Nanobody variants against a Roseburia nicotinate-nucleotide adenylyltransferase

The target was a probable nicotinate-nucleotide adenylyltransferase from Roseburia.

Target sequence: MNIGILGGSFDPIHNGHLHMAKCAYESYALDQVWLIPAGHSPNKDEHGMTDAKDRFQMCKLAAQPYPWMTVSRLELDSAERSYTYRTMEKLSEQFPMHRFFFIMGGDSLDYFEQWKQPERIAKLATILVIPRDLFTIAALEKKIRLLQEQFPCDIRIVPCERFLMSSTKIRQALMRGEHPEHAFPEEVSAYIRRHHLYQS

Starting nanobody: EVQLVESGGGLVQPGGSLTLSCAASGFTSRYLMWAWYRQAPGKKRELVAGILNSDGTEYDDSVKGRFTISRDNAKNSVYLQMNSLRAEDTAVYYCARYYLDSEKRLKAVWGQGTLVTVSS

The two are predicted to dock like this:
Amino acid sequence: MNIGILGGSFDPIHNGHLHMAKCAYESYALDQVWLIPAGHSPNKDEHGMTDAKDRFQMCKLAAQPYPWMTVSRLELDSAERSYTYRTMEKLSEQFPMHRFFFIMGGDSLDYFEQWKQPERIAKLATILVIPRDLFTIAALEKKIRLLQEQFPCDIRIVPCERFLMSSTKIRQALMRGEHPEHAFPEEVSAYIRRHHLYQS
Amino acid sequence: EVQLVESGGGLVQPGGSLTLSCAASGFTSRYLMWAWYRQAPGKKRELVAGILNSDGTEYDDSVKGRFTISRDNAKNSVYLQMNSLRAEDTAVYYCARYYLDSEKRLKAVWGQGTLVTVSS
Repeated sequence: MNIGILGGSFDPIHNGHLHMAKCAYESYALDQVWLIPAGHSPNKDEHGMTDAKDRFQMCKLAAQPYPWMTVSRLELDSAERSYTYRTMEKLSEQFPMHRFFFIMGGDSLDYFEQWKQPERIAKLATILVIPRDLFTIAALEKKIRLLQEQFPCDIRIVPCERFLMSSTKIRQALMRGEHPEHAFPEEVSAYIRRHHLYQS
Repeated sequence: EVQLVESGGGLVQPGGSLTLSCAASGFTSRYLMWAWYRQAPGKKRELVAGILNSDGTEYDDSVKGRFTISRDNAKNSVYLQMNSLRAEDTAVYYCARYYLDSEKRLKAVWGQGTLVTVSS
């Protein structure tokens, strides 16, 4: 099967994440998209990250309307730091019959050569990049060519409607007692309130 | 083979309006989005507006509020309504239709272009 992989802290998951997953799913006719919440963030201070149980449950609630969307515990059940290349190795070993499509935003692609073993990720997956907007497609094509000069990689663009959203800005708004408009499904909003997440 | 034919260009005074049309003939494949590009003399071709299969639209800042992209899937056509035209809108306008090829790589088919001249 053709499986999209969307990784992240999901702290919280928001409609921007769901939008990325849907664009990739529809454009490339994927069979499923797997959300993989991080156990440990290799790029962030671990002191600020919400409990894995809550992040996982919010992902499950957000995915519920979409029968093609699954939430994986792969990184949450690992005692090790969650580097993407290691996650892709585990997936490829466990599911040799699947073809993996790693989904990322254009901003993430700007730093991709600075990730841990980016060439290993590119060997194990086709990379699907969602532009910030349609006007950045040309710049993104240029970045893809530069990466291909550095190592073999299959990176493809997903035309997608612009949807600007940030977990950091959402957390900051919630800590101020605000309700970010159109941030996430009501079930996620209700979970945040019931469990007093992101309160100052 | 898929061919795109633009029409509706011409000479118009500042503040005037034009509607550009682009029709695909020989249709054989699904598409992901339509786009309008323009190229002024001595300039690079630039994206003006795009419309996705989801009906999502995006516009260059210089045309927001003046231009509207729309489509008619039954006619395999895309349109650009251009209002409040300015001299700087003078260009050859190209439609483009984006699709995934047999290897699932993003490709575009281009029209031949239609000239829009905004001049007093």

The site on the target combined hydrophobic residues (Tyr28, Leu134, Phe135, Ile137, Ile157, Pro159) with charged ones (Asp133, Asp154, Arg156, Glu161, Arg162). All structures and changes in binding came from computation, not experiment. Each round altered the best design so far, initially the starting nanobody. Substituted residues were always the binder's, and their contact partners the target's.

Round 1. Met33Gln with Arg105Phe was predicted to be very harmful. Met33 in CDR1 had rested against Leu134, and Arg105 in CDR3 had formed a salt bridge with Asp154. The variant had no reliable pose, perhaps because it made a hydrophobic contact polar and removed a charge pair.

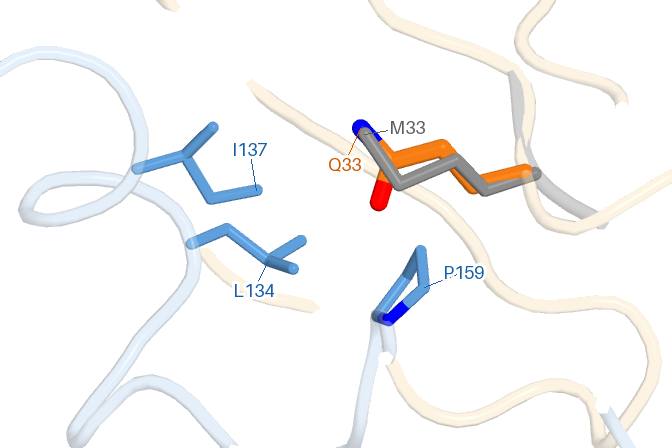
Met33Gln laid onto the earlier pose, with the old side chain gray, the new one orange and target Leu134, Ile137 and Pro159 blue. Here and below, any dashes link polar atoms that lie close in one sampled model; a bond that most other predictions lack is treated as absent in the text.

Round 2. Tyr59Phe and Arg105Glu sent computed binding sharply down. Tyr59 in CDR2 had only grazed Phe135. No dependable complex emerged, and placing a negative charge beside the target's Asp154 seemed the likelier cause.

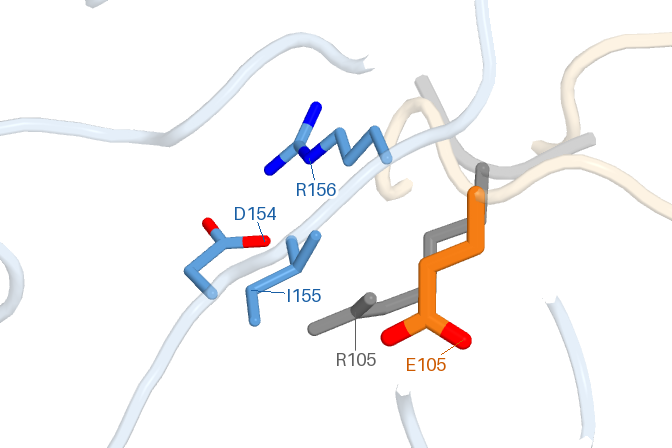
Arg105Glu beside target Asp154, Ile155 and Arg156.

Round 3. With Leu100Asp and Arg105Leu, the nanobody was predicted to bind far worse. It could not be placed with confidence. Leu100 in CDR3 had leaned on Tyr28, a ring probably ill suited to aspartate, and leucine at 105 could not pair with Asp154.

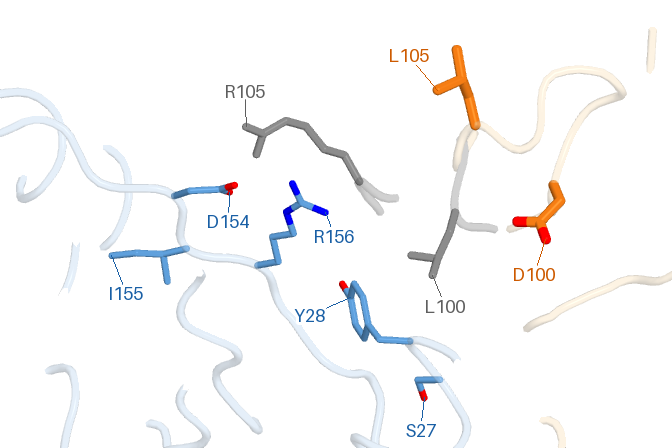
Arg105Leu and Leu100Asp laid onto the earlier pose, near target Tyr28, Asp154 and Arg156.

Round 4. Gly56Lys plus Arg105Leu was predicted to do great harm. Gly56 in CDR2 had made only glancing contact with Glu161. The pose again became uncertain, and the recurring loss of the binder's Arg105 was the natural suspect, though not an isolated one.

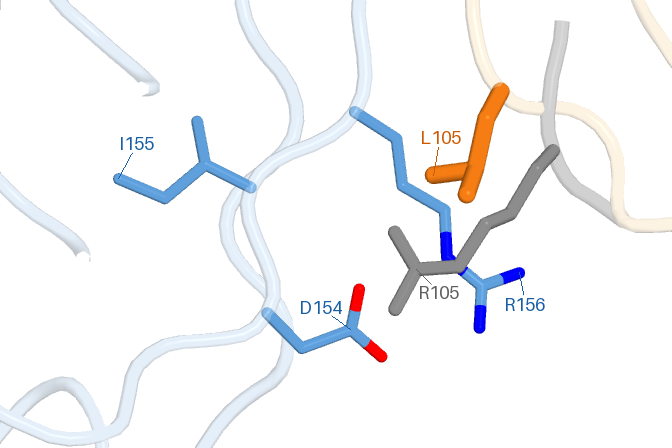
Arg105Leu with target Asp154, Ile155 and Arg156.

Round 5. After Glu58Leu, Tyr59Phe and Arg105Trp, computed binding fell steeply. Glu58 in CDR2 had lain against Asp133 and Leu134 and hydrogen-bonded to the backbone of Leu134 and Arg162. A leucine side chain could not supply those bonds, nor tryptophan the salt bridge, which may explain why no convincing pose remained.

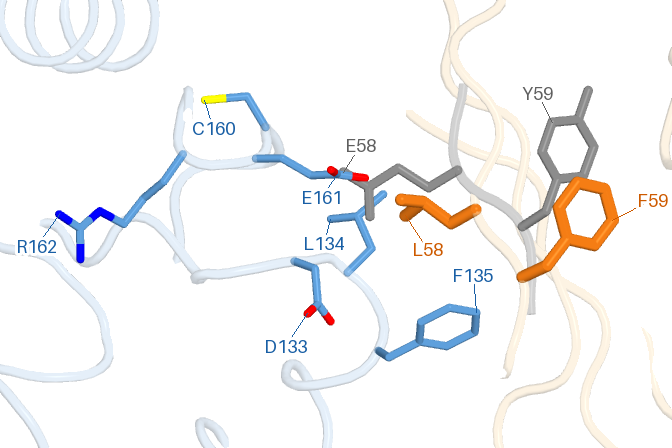
Glu58Leu and Tyr59Phe near target Asp133, Leu134, Phe135 and Arg162.

Round 6. Leu52Asn, Glu58Met and Leu100Asn were together predicted to be highly damaging. Leu52 in CDR2 had covered Pro159, Cys160 and Glu161. Making two interface leucines polar while removing the glutamate's hydrogen-bonding group plausibly accounted for the unsettled pose, even with the binder's Arg105 intact.

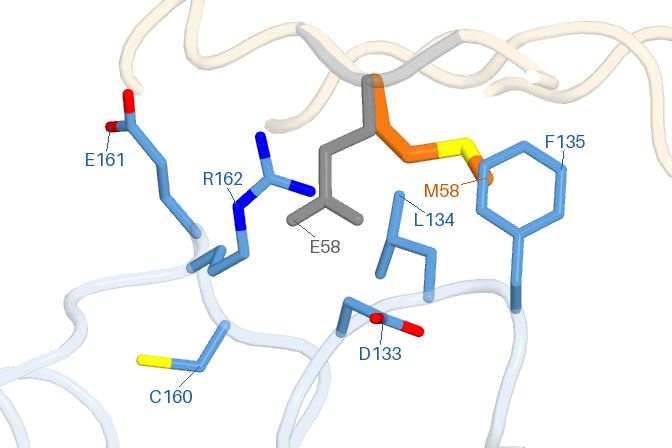
Glu58Met laid onto the earlier pose, near target Asp133, Leu134 and Arg162.

Round 7. The Leu52Asn and Lys104Met variant was predicted to bind much worse. Lys104 in CDR3 had lain along Tyr28 and hydrogen-bonded to its backbone, while its own backbone bonded to Arg156. Methionine lacked the amino group and asparagine offered less nonpolar surface, but without a trustworthy pose either explanation was tentative.

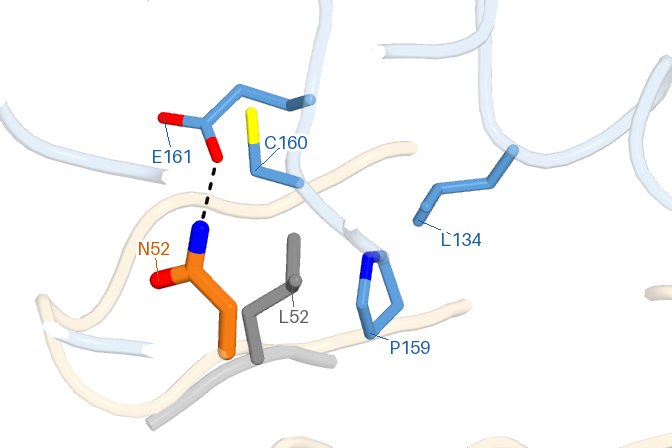
Leu52Asn beside target Leu134, Pro159, Cys160 and Glu161.

Round 8. Met33Phe with Lys104Arg was predicted to be helpful, and both were carried forward. Where methionine had reached only Leu134, Phe33 also met Ile137 and Pro159, suggesting that the ring filled this hydrophobic patch better. Arg104 stayed against Tyr28 and hydrogen-bonded to the Ser27 backbone, while its own backbone bond moved from Arg156 to Tyr28. Elsewhere, the binder's Arg105 gained packing against Arg156, but Leu52 lost Pro159, Leu100 lost Tyr28, and Glu58 lost its bond to Arg162.

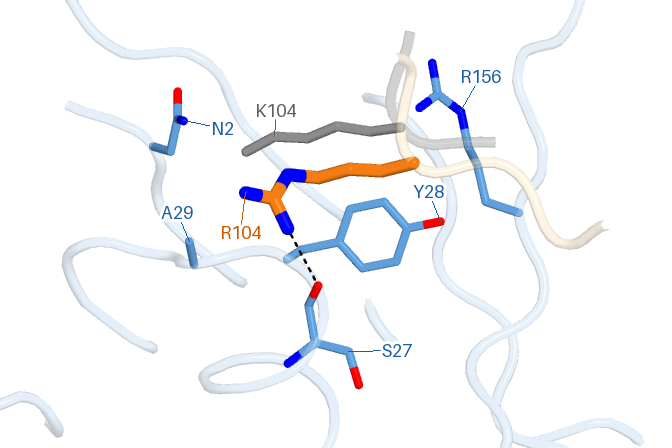
Lys104Arg near target Ser27, Tyr28 and Arg156.

Round 9. Phe33Met, Ser54Tyr and Tyr59Val lowered computed binding greatly. Methionine kept Leu134 but gave up Ile137 and Pro159. Ser54 in CDR2 had hydrogen-bonded to Glu161, whereas tyrosine merely brushed the surface, and position 59 remained marginal. The binder's Arg104 also let go of Ser27 and Tyr28, and new packing by Leu32, Leu52 and Glu58 apparently did not compensate.

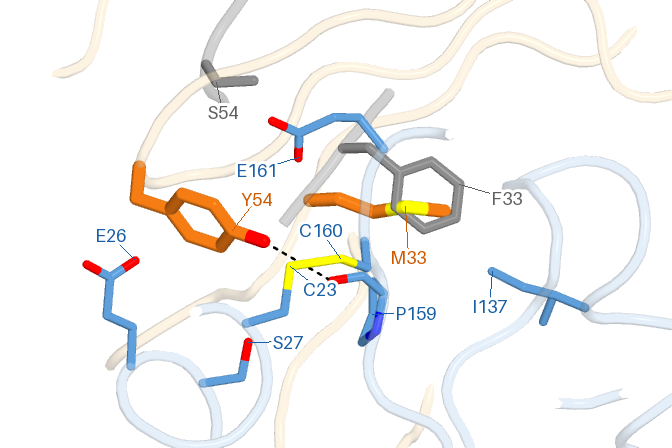
Phe33Met and Ser54Tyr with target Ser27, Ile137, Pro159 and Glu161.

Round 10. With Leu52Phe and Arg104Lys, computed binding went up, making this the best design so far. Leu52 had been touching only Cys160, while Phe52 spanned Leu134, Pro159, Cys160 and Glu161. The restored Lys104 lay against Tyr28 and regained its backbone bond to Arg156, although the binder's Arg105 lost its salt bridge. Broader aromatic packing was a plausible reason, but neither substitution was tested alone.

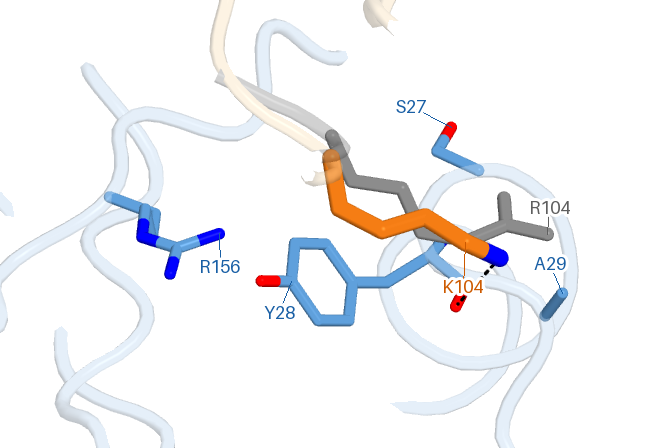
Arg104Lys beside target Ser27, Tyr28 and Arg156.

Round 11. Lys104Phe and Leu106Phe were predicted to be strongly harmful. Phe104 still touched Tyr28 but lost the backbone bond to Arg156. Leu106 in CDR3 had nestled among Ile137, Ile157 and Pro159, and phenylalanine no longer reached Ile157, perhaps because its flat ring fitted less well.

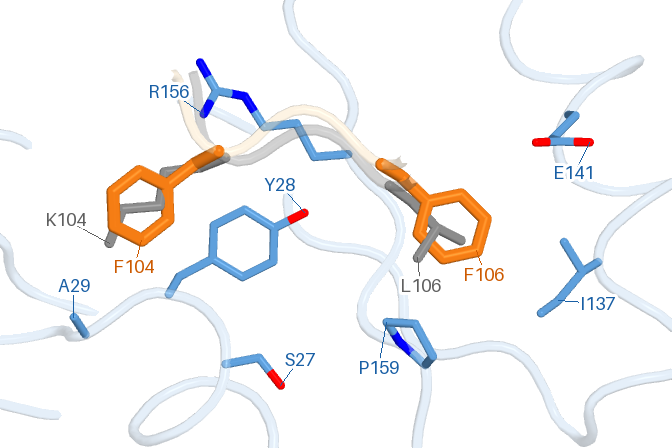
Leu106Phe and Lys104Phe near target Tyr28, Ile137, Arg156 and Pro159.

Round 12. Leu32Trp plus Glu58Val gave a design predicted to bind far worse. Trp32 in CDR1 kept leucine's contact with Pro159 and added Ser27. Val58 sat against Leu134 and Phe135, removing the like charge near Asp133 but also the hydrogen bond to the Leu134 backbone. That bond may have been worth more than the repulsion cost, or tryptophan may have been too bulky.

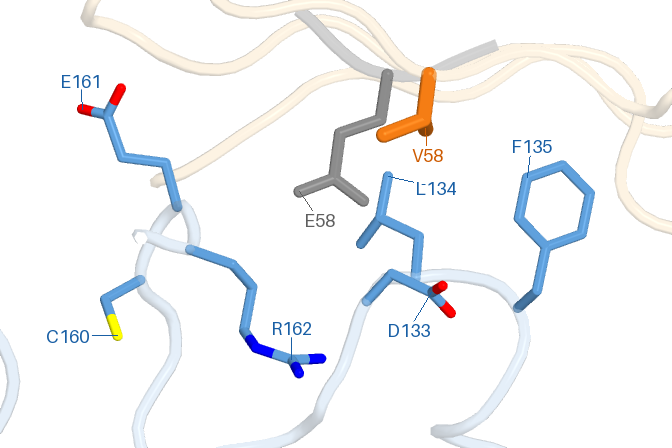
Glu58Val with target Asp133, Leu134, Phe135 and Arg162.

Round 13. Gly50Met and Arg105Tyr brought a large drop in computed binding. No credible pose was found. Gly50 in CDR2 had just skimmed Leu134, so methionine may have crowded it. Arg105 had been resting on Arg156 without its salt bridge, so losing that bridge could not explain this result.

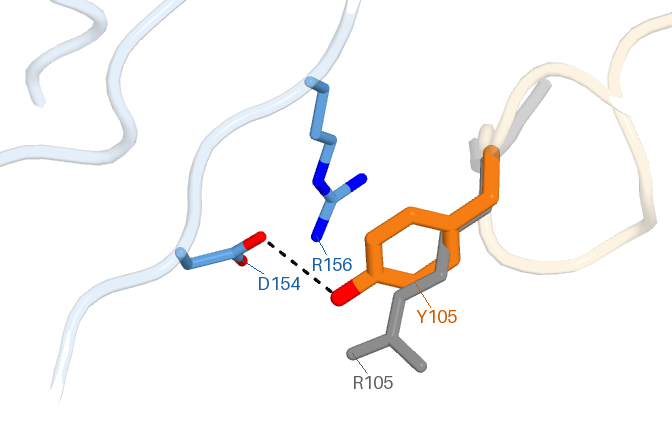
Arg105Tyr beside target Asp154 and Arg156.

Round 14. The combination of Phe52Thr, Gly56His and Arg105Asp was predicted to be severely harmful. The binding geometry became unreliable. Threonine was probably too small to replace the ring's packing, and aspartate risked repelling the target's Asp154. The part played by histidine near Glu161 was unclear.

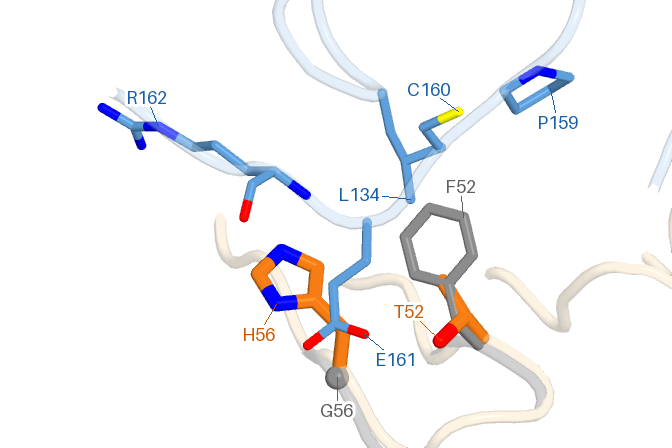
Phe52Thr and Gly56His laid onto the earlier pose, near target Leu134, Pro159, Cys160 and Glu161.

Round 15. Carrying Gly50Pro, Phe52Tyr and Leu106Val, the nanobody was predicted to bind much worse. It had no well-defined placement. Proline may have distorted the base of CDR2, tyrosine added a polar group to a packing ring, and valine may have fallen short of leucine's hydrophobic partners.

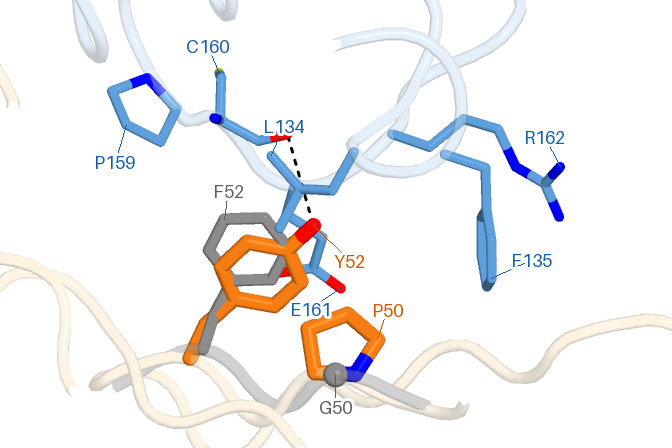
Phe52Tyr and Gly50Pro near target Leu134, Phe135, Pro159 and Cys160.

Round 16. Leu32Ala, Asp55Gly and Glu103Ser were predicted to help, and all were kept. Ala32 still touched Pro159, position 55 in CDR2 still had no lasting contact, and Ser103 in CDR3 preserved the backbone bond to Arg156. The binder's Leu100 gained Pro159 and Arg105 recovered its bridge to Asp154, while Leu106 lost Ile137. The substituted residues' own contacts did not explain the gain, though smaller side chains may have let the loops settle.

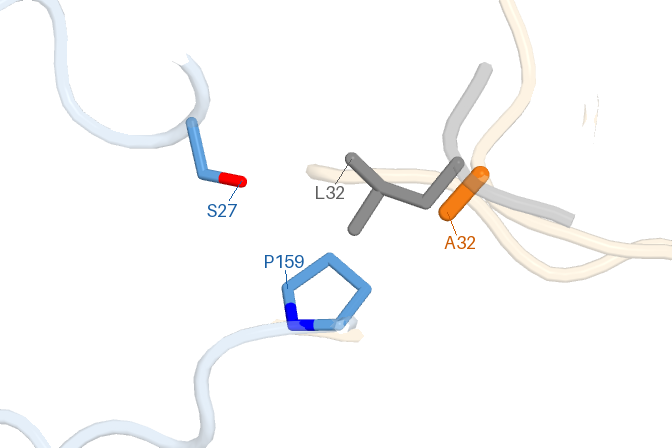
Leu32Ala beside target Ser27 and Pro159.

Round 17. With Phe52Tyr and Leu100Asp, computed binding went far down. Tyr52 traded Leu134 for Pro159 and hydrogen-bonded to the Cys160 backbone. Leu100 had lain against Ser27 and Pro159, whereas aspartate held no stable contact. The pose shifted, and the binder's Glu58 lost the bond it had regained to the Arg162 backbone. The new hydrogen bond apparently could not offset these losses.

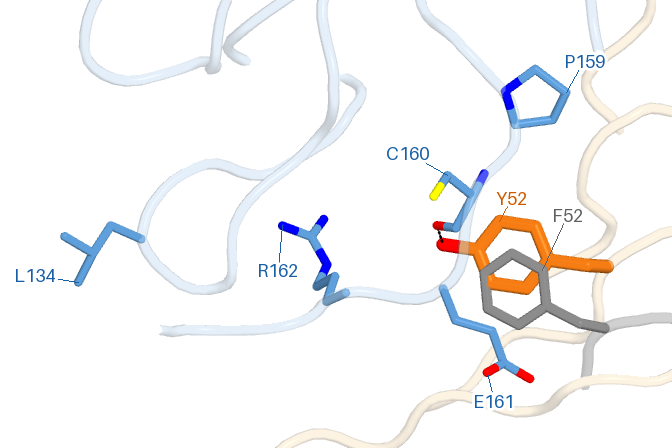
Phe52Tyr with target Leu134, Pro159, Cys160 and Glu161.

The best design overall came from round 16 and was predicted to bind far better than the start. It differed by Leu32Ala, Met33Phe, Leu52Phe, Asp55Gly and Glu103Ser.

Final nanobody: EVQLVESGGGLVQPGGSLTLSCAASGFTSRYAFWAWYRQAPGKKRELVAGIFNSGGTEYDDSVKGRFTISRDNAKNSVYLQMNSLRAEDTAVYYCARYYLDSSKRLKAVWGQGTLVTVSS

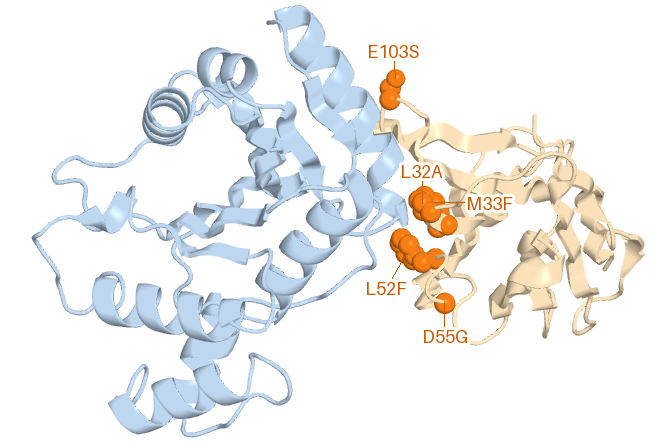
The final complex, with the target pale blue, the binder pale orange and side chains differing from the start as orange spheres.

The predictions favored a binder that covered the target's Leu134, Ile137, Ile157 and Pro159 with nonpolar side chains: phenylalanine at 33 and 52 and leucine at 100 and 106, alongside the unvaried framework Leu47. Around that core they favored Glu58 for hydrogen bonds to the target's backbone, Ser54 facing Glu161, lysine or arginine at 104 against Tyr28, and Arg105 beside Asp154. Small residues sufficed at 32, 55 and 103. They disfavored replacing Arg105, putting hydrophobic residues at 58 or polar ones at 52 and 100, enlarging Gly50, and reshaping Leu106. Because substitutions always came in groups, each of these preferences remained an inference.